# Substitutions in a minibinder against an Escherichia coli tail fiber assembly protein

Target, tail fiber assembly protein from Escherichia coli: MALSPAQRHSQRIAMEQKLKRSQALETTESMHLLIRALEKDVEHVRSLPTIADRVEYKRDVLLPRWVPTVEGTTTSAPANAWQKWNGKAWVDDAEAMRTALVSEADAEKKSLLKQANDAIATLQDAVDLDMATEEEALLLIAWKKYRVLLNRIQPEDAPEIVWPEVPGNVA

Starting binder: MKISKEEKEYLKDSAKKLIRDVSELFGGPDPESSEEEKEINAPLRSPFKKNLKEIMEALERAALEQ

Predicted structure:
Amino acid sequence: MALSPAQRHSQRIAMEQKLKRSQALETTESMHLLIRALEKDVEHVRSLPTIADRVEYKRDVLLPRWVPTVEGTTTSAPANAWQKWNGKAWVDDAEAMRTALVSEADAEKKSLLKQANDAIATLQDAVDLDMATEEEALLLIAWKKYRVLLNRIQPEDAPEIVWPEVPGNVA
Amino acid sequence: MKISKEEKEYLKDSAKKLIRDVSELFGGPDPESSEEEKEINAPLRSPFKKNLKEIMEALERAALEQ
Repeated sequence: MALSPAQRHSQRIAMEQKLKRSQALETTESMHLLIRALEKDVEHVRSLPTIADRVEYKRDVLLPRWVPTVEGTTTSAPANAWQKWNGKAWVDDAEAMRTALVSEADAEKKSLLKQANDAIATLQDAVDLDMATEEEALLLIAWKKYRVLLNRIQPEDAPEIVWPEVPGNVA
Repeated sequence: MKISKEEKEYLKDSAKKLIRDVSELFGGPDPESSEEEKEINAPLRSPFKKNLKEIMEALERAALEQ
């Protein structure tokens, strides 16, 4: 999708603000202060006598200090990689979860299509040259049917995808 | 920013030492950490590493004083 003039302007402004923030870290005094703040926090954690004390300090002091604060940030951990903080609790991030599932389905479809195309190419050559056994001819038909069903799979339907059974080996 | 060679090396060495300390105290996938500690360490590692990375990048951009 091409950028509109307004989008290009917004992009330029964001780049200028990023540059200003980078320049704010360009004094040696600012670097010494940041390094010293990090050193003090590391030294304090190291001085705490128990794991419980360290966890409490990390949770109550270090997370609020160093994790970027946006409205509703939290010190508790999410239950899984697809949760997001809503200001009060970790909730499922349905959009991230769906995106991951769709991406996995797309990759699986592509992998299976490659397998099918490779199997078909060899069997098709044998049929075309009138060298195929009866078994190879039937297998070619099975792989072509499988490829048709695979092409009908829409990754956007994940996780409710019924994958066709891979033909060939009866194991 | 302008920085002497000596000050640049001092700040780089300090940042490198902190990177090691962060690895020790906030651990990556350390199998001996408790589950509670791992849950707290995970969100902390990124901002500590980001701050240290930004310092190292700023030092590389800095002009050397004559």

All structures and binding effects described here came from computation, not experiment.

Design 1. The starting binder received P29D, L44I and E54K. Its Leu44 had packed against the target's Lys58, Leu62 and Leu63, its Glu54 had grazed the target's Leu25, and its Pro29 had no steady contact. The variant was predicted to bind more tightly, and all three substitutions were kept. Ile44 held the same partners, Lys54 grazed the target's Gln23 and Leu25, and the binder's own Leu25 gained the target's Val45. Packing may have improved, but no single substitution could be credited.

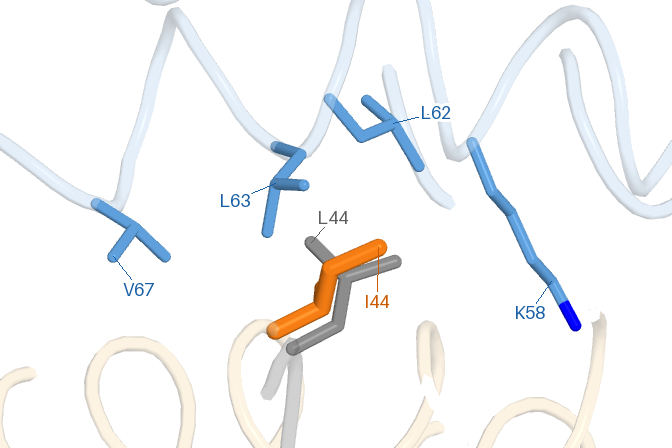
L44I beside target Lys58, Leu62 and Leu63, with the old side chain gray, the new one orange and target residues blue. These views use one predicted model apiece and draw its polar contacts as dashes; the text goes by what most predictions agree on, which may be fewer bonds.

Design 2. Next came L11F, P43R and A63L. In the binder's first helix, Leu11 had touched target Met31, His32 and Ile35; in the second, Pro43 had touched target Leu63 and Ala63 had no steady partner. The predicted binding outlook was positive, making this the best design so far. In a shifted pose, Phe11 added target Thr28, Arg43 kept target Leu63, and position 63 stayed free. The larger ring plausibly covered its largely nonpolar patch more fully.

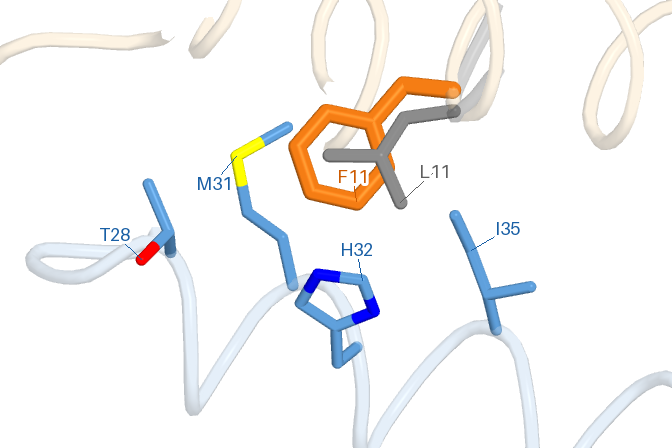
L11F with target Thr28, Met31, His32 and Ile35.

Design 3. E39M and P47A replaced a glutamate with no steady contact and a proline resting on target Trp66 and Val67. The pair was classed as affinity-enhancing in the prediction and carried forward. Met39 remained free and Ala47 kept only Trp66, but binder Arg43 and Asn51 now reached target Val67 and Trp66, respectively. Removing a proline may have let the second helix settle better.

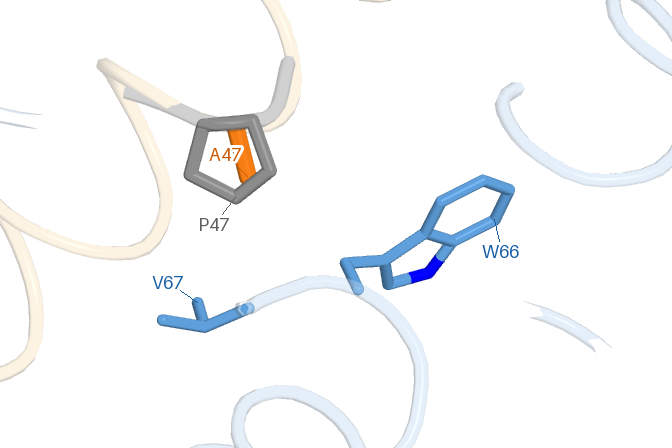
P47A with target Trp66 and Val67.

Design 4. L25D was paired with R45W. Binder Leu25 had packed on target Val42 and Val45, with a backbone hydrogen bond to target Lys58; binder Arg45 had no steady partner. The computed result was a large loss relative to the best design so far. Asp25 kept the backbone bond and formed a salt bridge with target Arg46 but left both valines, while Trp45 found no partner. The charge pair probably could not repay the lost hydrophobic packing.

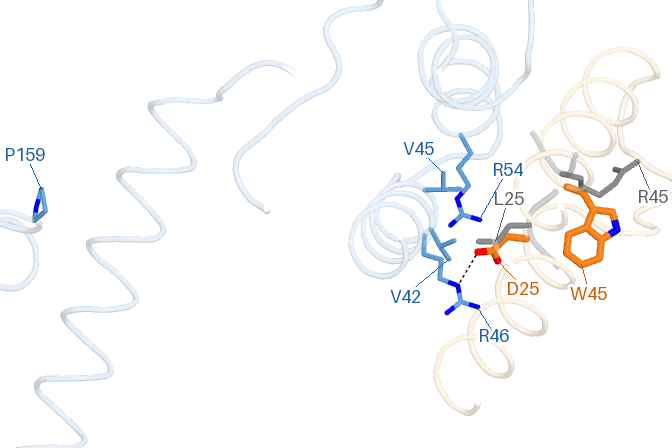
L25D and R45W with target Val42, Val45, Arg46 and Arg54.

Design 5. This design combined F11H, R43Y and K49T. Phe11 had lain against target Met31, His32 and Ile35, Arg43 against target Val67, and Lys49 against nothing steadily. The resulting binder was predicted to grip far less firmly than the best design so far. Tyr43 added target Ala77 and Thr49 reached target Trp90, but His11 lost Met31, and binder Met1 left the target's Glu26–Thr28 loop. A smaller, more polar ring may have loosened that end of the interface.

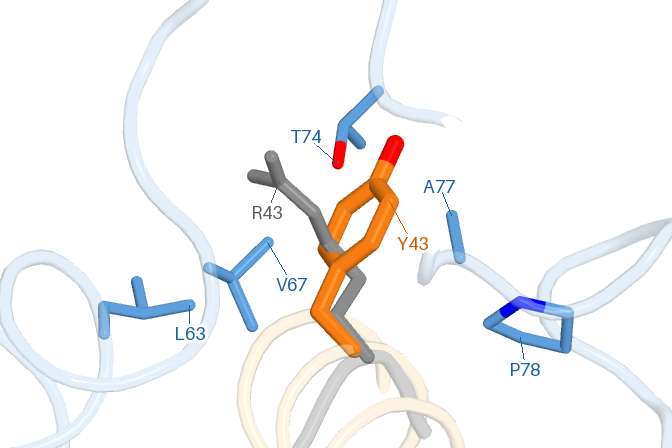
R43Y with target Leu63, Val67 and Ala77.

Design 6. S14M, E37Q and R45V altered a serine touching target Ile35, a glutamate touching target Val55 and an arginine with no steady contact. Against the best design so far, modelled binding was much weaker. The new side chains kept the same partners, but the pose moved and binder Asp21 lost its salt bridge to target Arg46. Methionine may have been too bulky for the serine's place, though it was not tested alone.

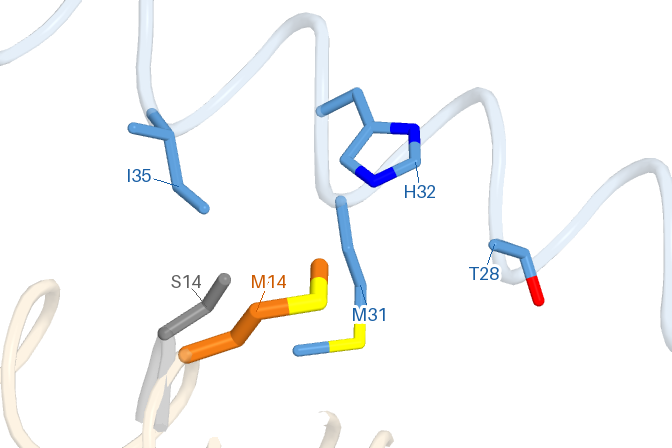
S14M with target Met31, His32 and Ile35.

Design 7. I55V came with L63M. Binder Ile55 had packed among the target's Leu25, Met31, Leu34 and Ile35, whereas binder Leu63 had no steady contact. This variant was predicted to bind about as tightly as the best design so far and was not kept. Val55 retained the target's Leu25 and Ile35, and Met63 stayed free. The hydrophobic cluster apparently tolerated a slightly smaller branched residue.

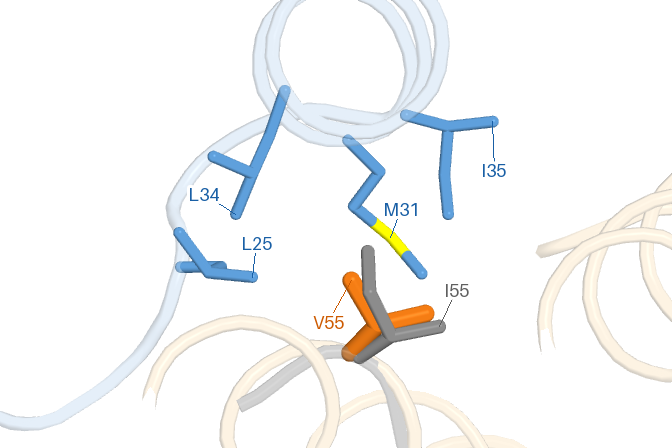
I55V with target Leu25, Met31, Leu34 and Ile35.

Design 8. The substitutions were E37F, K54R and E57R. Glu37 had touched target Val55; Lys54 had packed on target Arg21 and Leu25, hydrogen-bonding to the Arg21 backbone; Glu57 had no steady partner. The predicted outlook was neutral, so the best design so far stood. Phe37 stayed on Val55, Arg57 remained free, and Arg54 bonded to the backbone of target Gln23 instead, perhaps an even exchange.

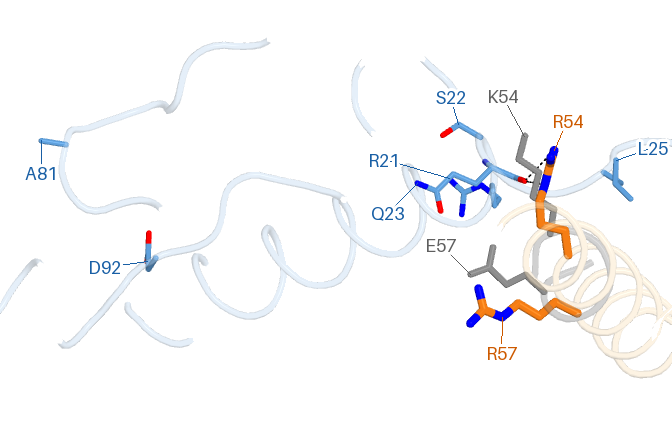
K54R and E57R with target Arg21, Gln23 and Leu25.

Design 9. L25P, I40R and I55R all fell at contact positions. Binder Leu25 had rested on target Val42 and Val45, Ile40 on target Lys58, Arg59 and Leu63, and Ile55 in the cluster around target Leu34. The prediction classed the set as strongly affinity-reducing, and no reliable bound arrangement emerged. Proline could have distorted the first helix, while the arginines brought positive charge to a basic patch and a nonpolar one.

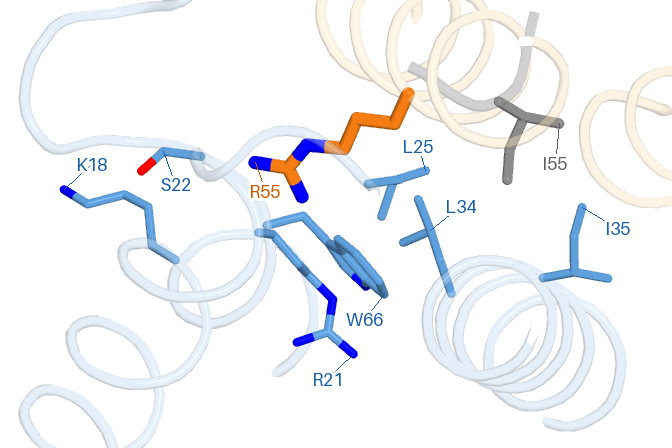
I55R with target Leu25, Leu34 and Ile35.

Design 10. E7Y, K8I and E36F changed peripheral residues: Glu7 had brushed target Thr28 and His32, Glu36 had brushed target Arg59, and Lys8 had no steady contact. The computed result was a large loss against the best design so far. Phe36 packed on target Arg59, Ala77 and Pro78, but Tyr7 only grazed His32 and binder Met1 left the target's Glu26–Thr28 loop. New packing at one end may have drawn the binder away from the other.

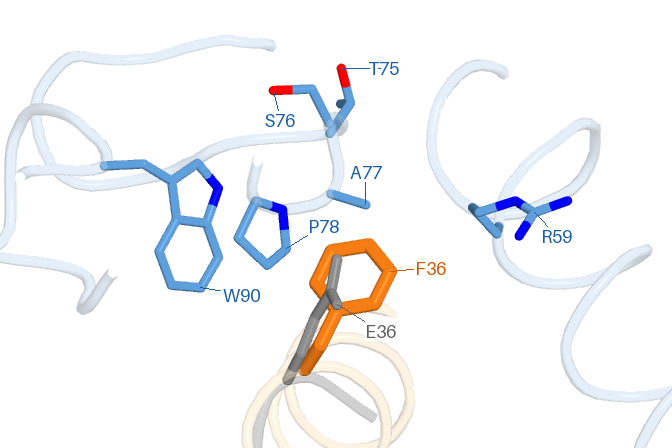
E36F with target Arg59, Ala77 and Pro78.

Design 11. L25F and L63V replaced the leucine on target Val42 and Val45 and a leucine with no steady partner. This binder was expected to grip about as firmly as the best design so far and was not adopted. Phe25 kept both valines and the backbone bond to target Lys58. It also touched target Arg46, which lost its salt bridge with binder Glu24. Unlike aspartate, phenylalanine seemed to preserve the nonpolar cover this site needed.

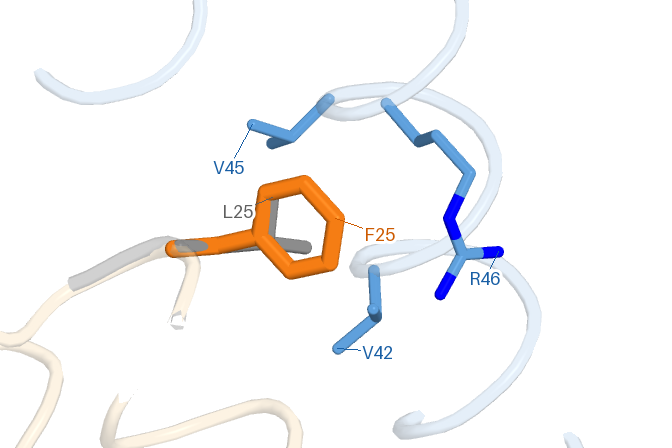
L25F with target Val42, Val45 and Arg46.

Design 12. F11L was combined with K53A and E57L. Phe11 had contacted target Met31, His32 and Ile35, while Lys53 and Glu57 had no steady partners. Versus the best design so far, predicted binding was much weaker, with no dependable pose. Losing the ring may have contributed, but the starting binder had docked with Leu11, so removing the two charges may also have mattered.

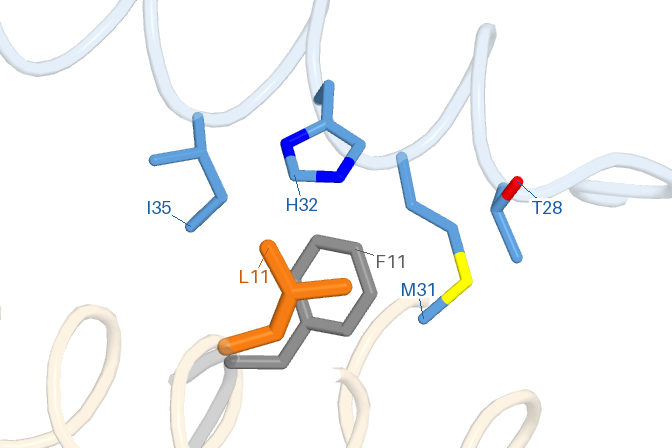
F11L with target Thr28, Met31, His32 and Ile35.

Design 13. This design carried F48N, K54L and E57Y. Phe48 had packed on target Leu38 and Trp66, Lys54 had engaged target Arg21 and Leu25, and Glu57 had been free. It was predicted to bind far less tightly than the best design so far. Asn48 lost Leu38 and Leu54 lost the hydrogen bond to Arg21, while Tyr57 reached target Trp82. A small polar residue was probably a poor replacement for the central aromatic ring.

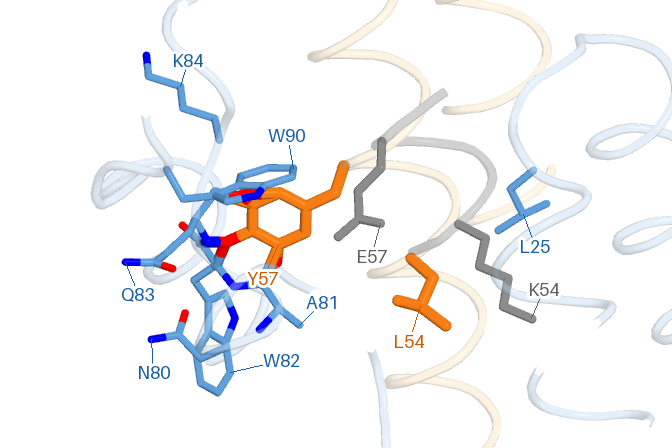
K54L and E57Y with target Leu25, Asn80 and Trp82.

Design 14. Y10N and L59D replaced a tyrosine packed on target His32 and a leucine packed on target Met31. The predicted outlook was strongly negative, and the complex could not be modelled with confidence. Both substitutions removed packing surface from the same target helix, and a carboxylate was likely ill-suited to lie against methionine.

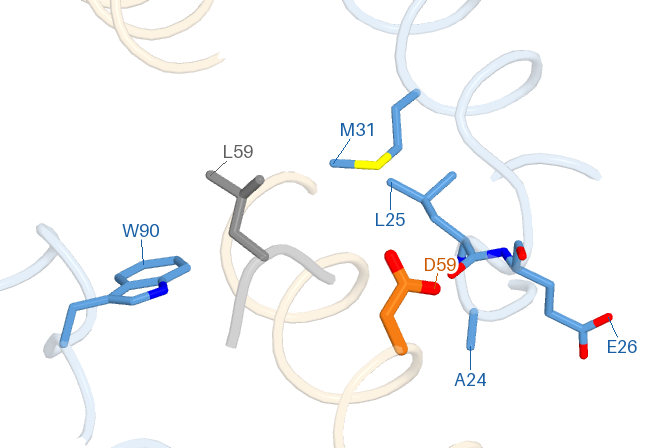
L59D with target Leu25, Glu26 and Met31.

Design 15. I3V, E37K and I55V were made together. Ile3 had touched target Met31, Glu37 target Val55, and Ile55 the target's Leu25, Met31, Leu34 and Ile35. Classed as affinity-enhancing in the prediction, this became the best design so far. In a shifted pose, Val3 only brushed target Thr28, Lys37 stayed on target Val55, and the binder's Val55 kept its partners except Met31. These contacts did not explain the gain.

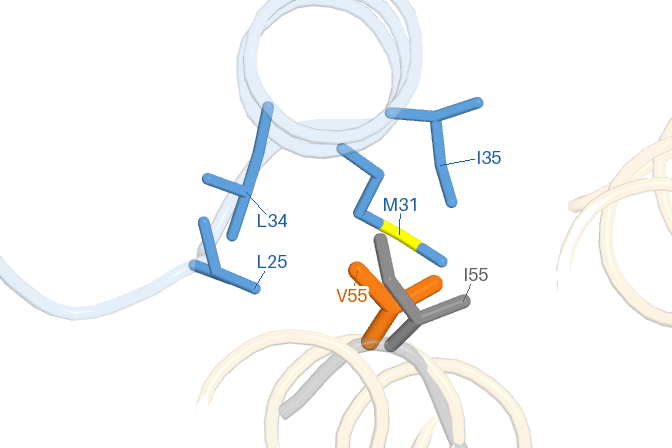
I55V beside target Leu25, Met31, Leu34 and Ile35.

Design 16. K2N, S34P and E60K came next. Lys2 had grazed target Thr28, while Ser34 and Glu60 had no steady contacts. The computed result was parity with the best design so far, and the substitutions were dropped. Asn2 still grazed Thr28 and the others stayed free, suggesting that these positions contributed little.

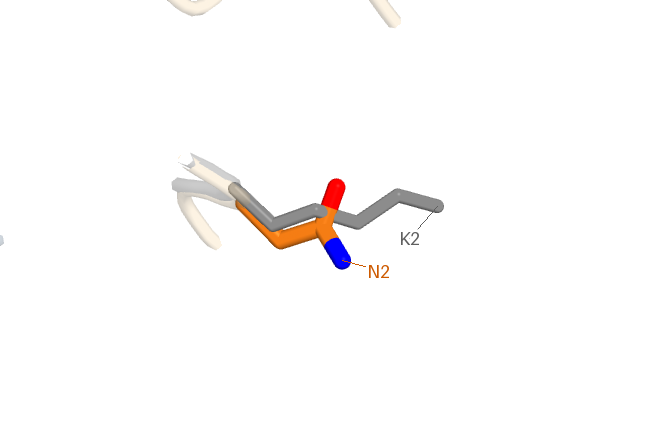
K2N, with no target residue near enough to draw.

Design 17. K12R and E60K changed two helical residues without steady target contacts. The binder was predicted to grip about as firmly as the best design so far, which was retained. Neither new side chain engaged the target, which probably explained why even a charge reversal made little difference.

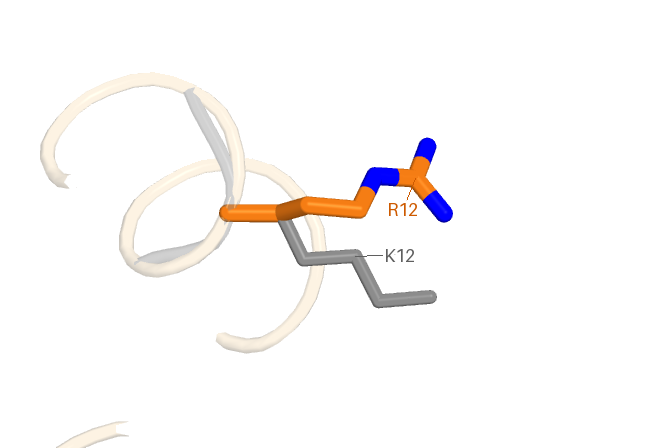
K12R, with no target residue close enough to show.

Design 18. K37E restored the original glutamate where lysine had touched target Val55, and L64A shortened a side chain with no steady contact. This variant and the best design so far were predicted to bind about equally, so it was not kept. Glu37 still touched Val55, though binder Arg61 lost a hydrogen bond to the backbone of the target's Leu25. Charge at position 37 seemed unimportant, casting doubt on E37K as the source of design 15's gain.

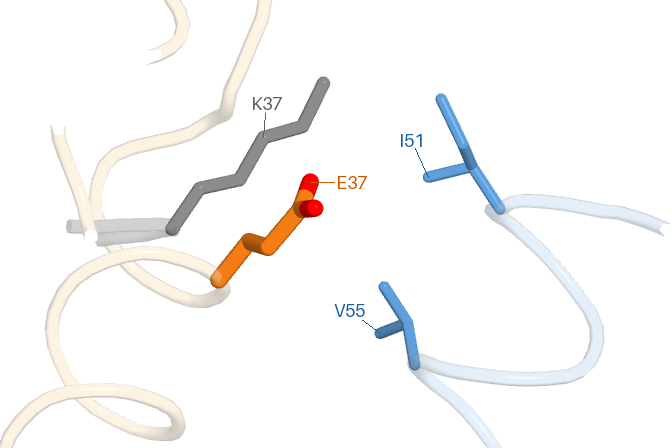
K37E with target Ile51 and Val55.

Design 19. S46A, F48T and N51R were combined. Phe48 had packed on target Leu38, Val42 and Trp66, Asn51 on target Leu34, Leu38 and Trp66, and Ser46 on nothing steadily. The variant was predicted to bind far less tightly than the best design so far and gave no trustworthy pose. Removing the ring while adding a long, charged neighbor probably disrupted this hydrophobic center.

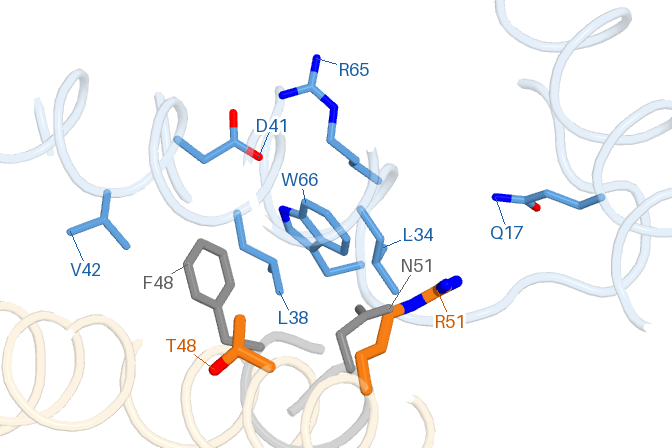
N51R and F48T with target Leu34, Leu38, Val42 and Trp66.

Design 15 was the best overall, with a confidently modelled interface and predicted binding far better than the start. It carried I3V, L11F, P29D, E37K, E39M, P43R, L44I, P47A, E54K, I55V and A63L.

Final binder: MKVSKEEKEYFKDSAKKLIRDVSELFGGDDPESSEEKKMINARIRSAFKKNLKKVMEALERALLEQ

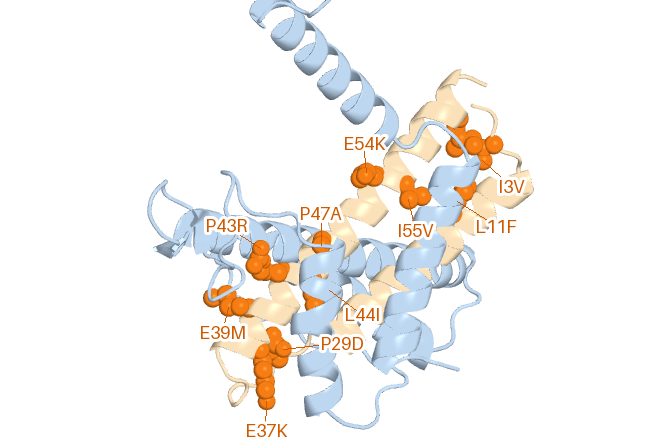
The final complex, with the target pale blue, the binder pale orange and side chains that differ from the start as orange spheres.

The predictions favored two helices covering the target's nonpolar surface, although substitutions were always tested in groups. At the binder's center, they favored Phe48 against target Leu38, Val42 and Trp66, flanked by compact Ala47 and Asn51. Around target Met31, His32 and Ile35, they favored aromatic residues at binder positions 10 and 11, a small one at 14, and valine or isoleucine at 55. Binder position 25 suited leucine or phenylalanine over target Val42 and Val45, while isoleucines at 40 and 44 lay along target Lys58 and Leu63.

Polar contacts bordered this core: binder Asp21 and Glu24 paired with target Arg46, and binder Asn41 and the backbone of residue 25 hydrogen-bonded to target Lys58. Binder positions 12, 37, 60 and 63 appeared permissive. The predictions disfavored polar or charged replacements for the hydrophobic anchors, proline at 25, and new peripheral packing that came at the cost of the binder's N-terminal hold on the target's Glu26–Thr28 loop.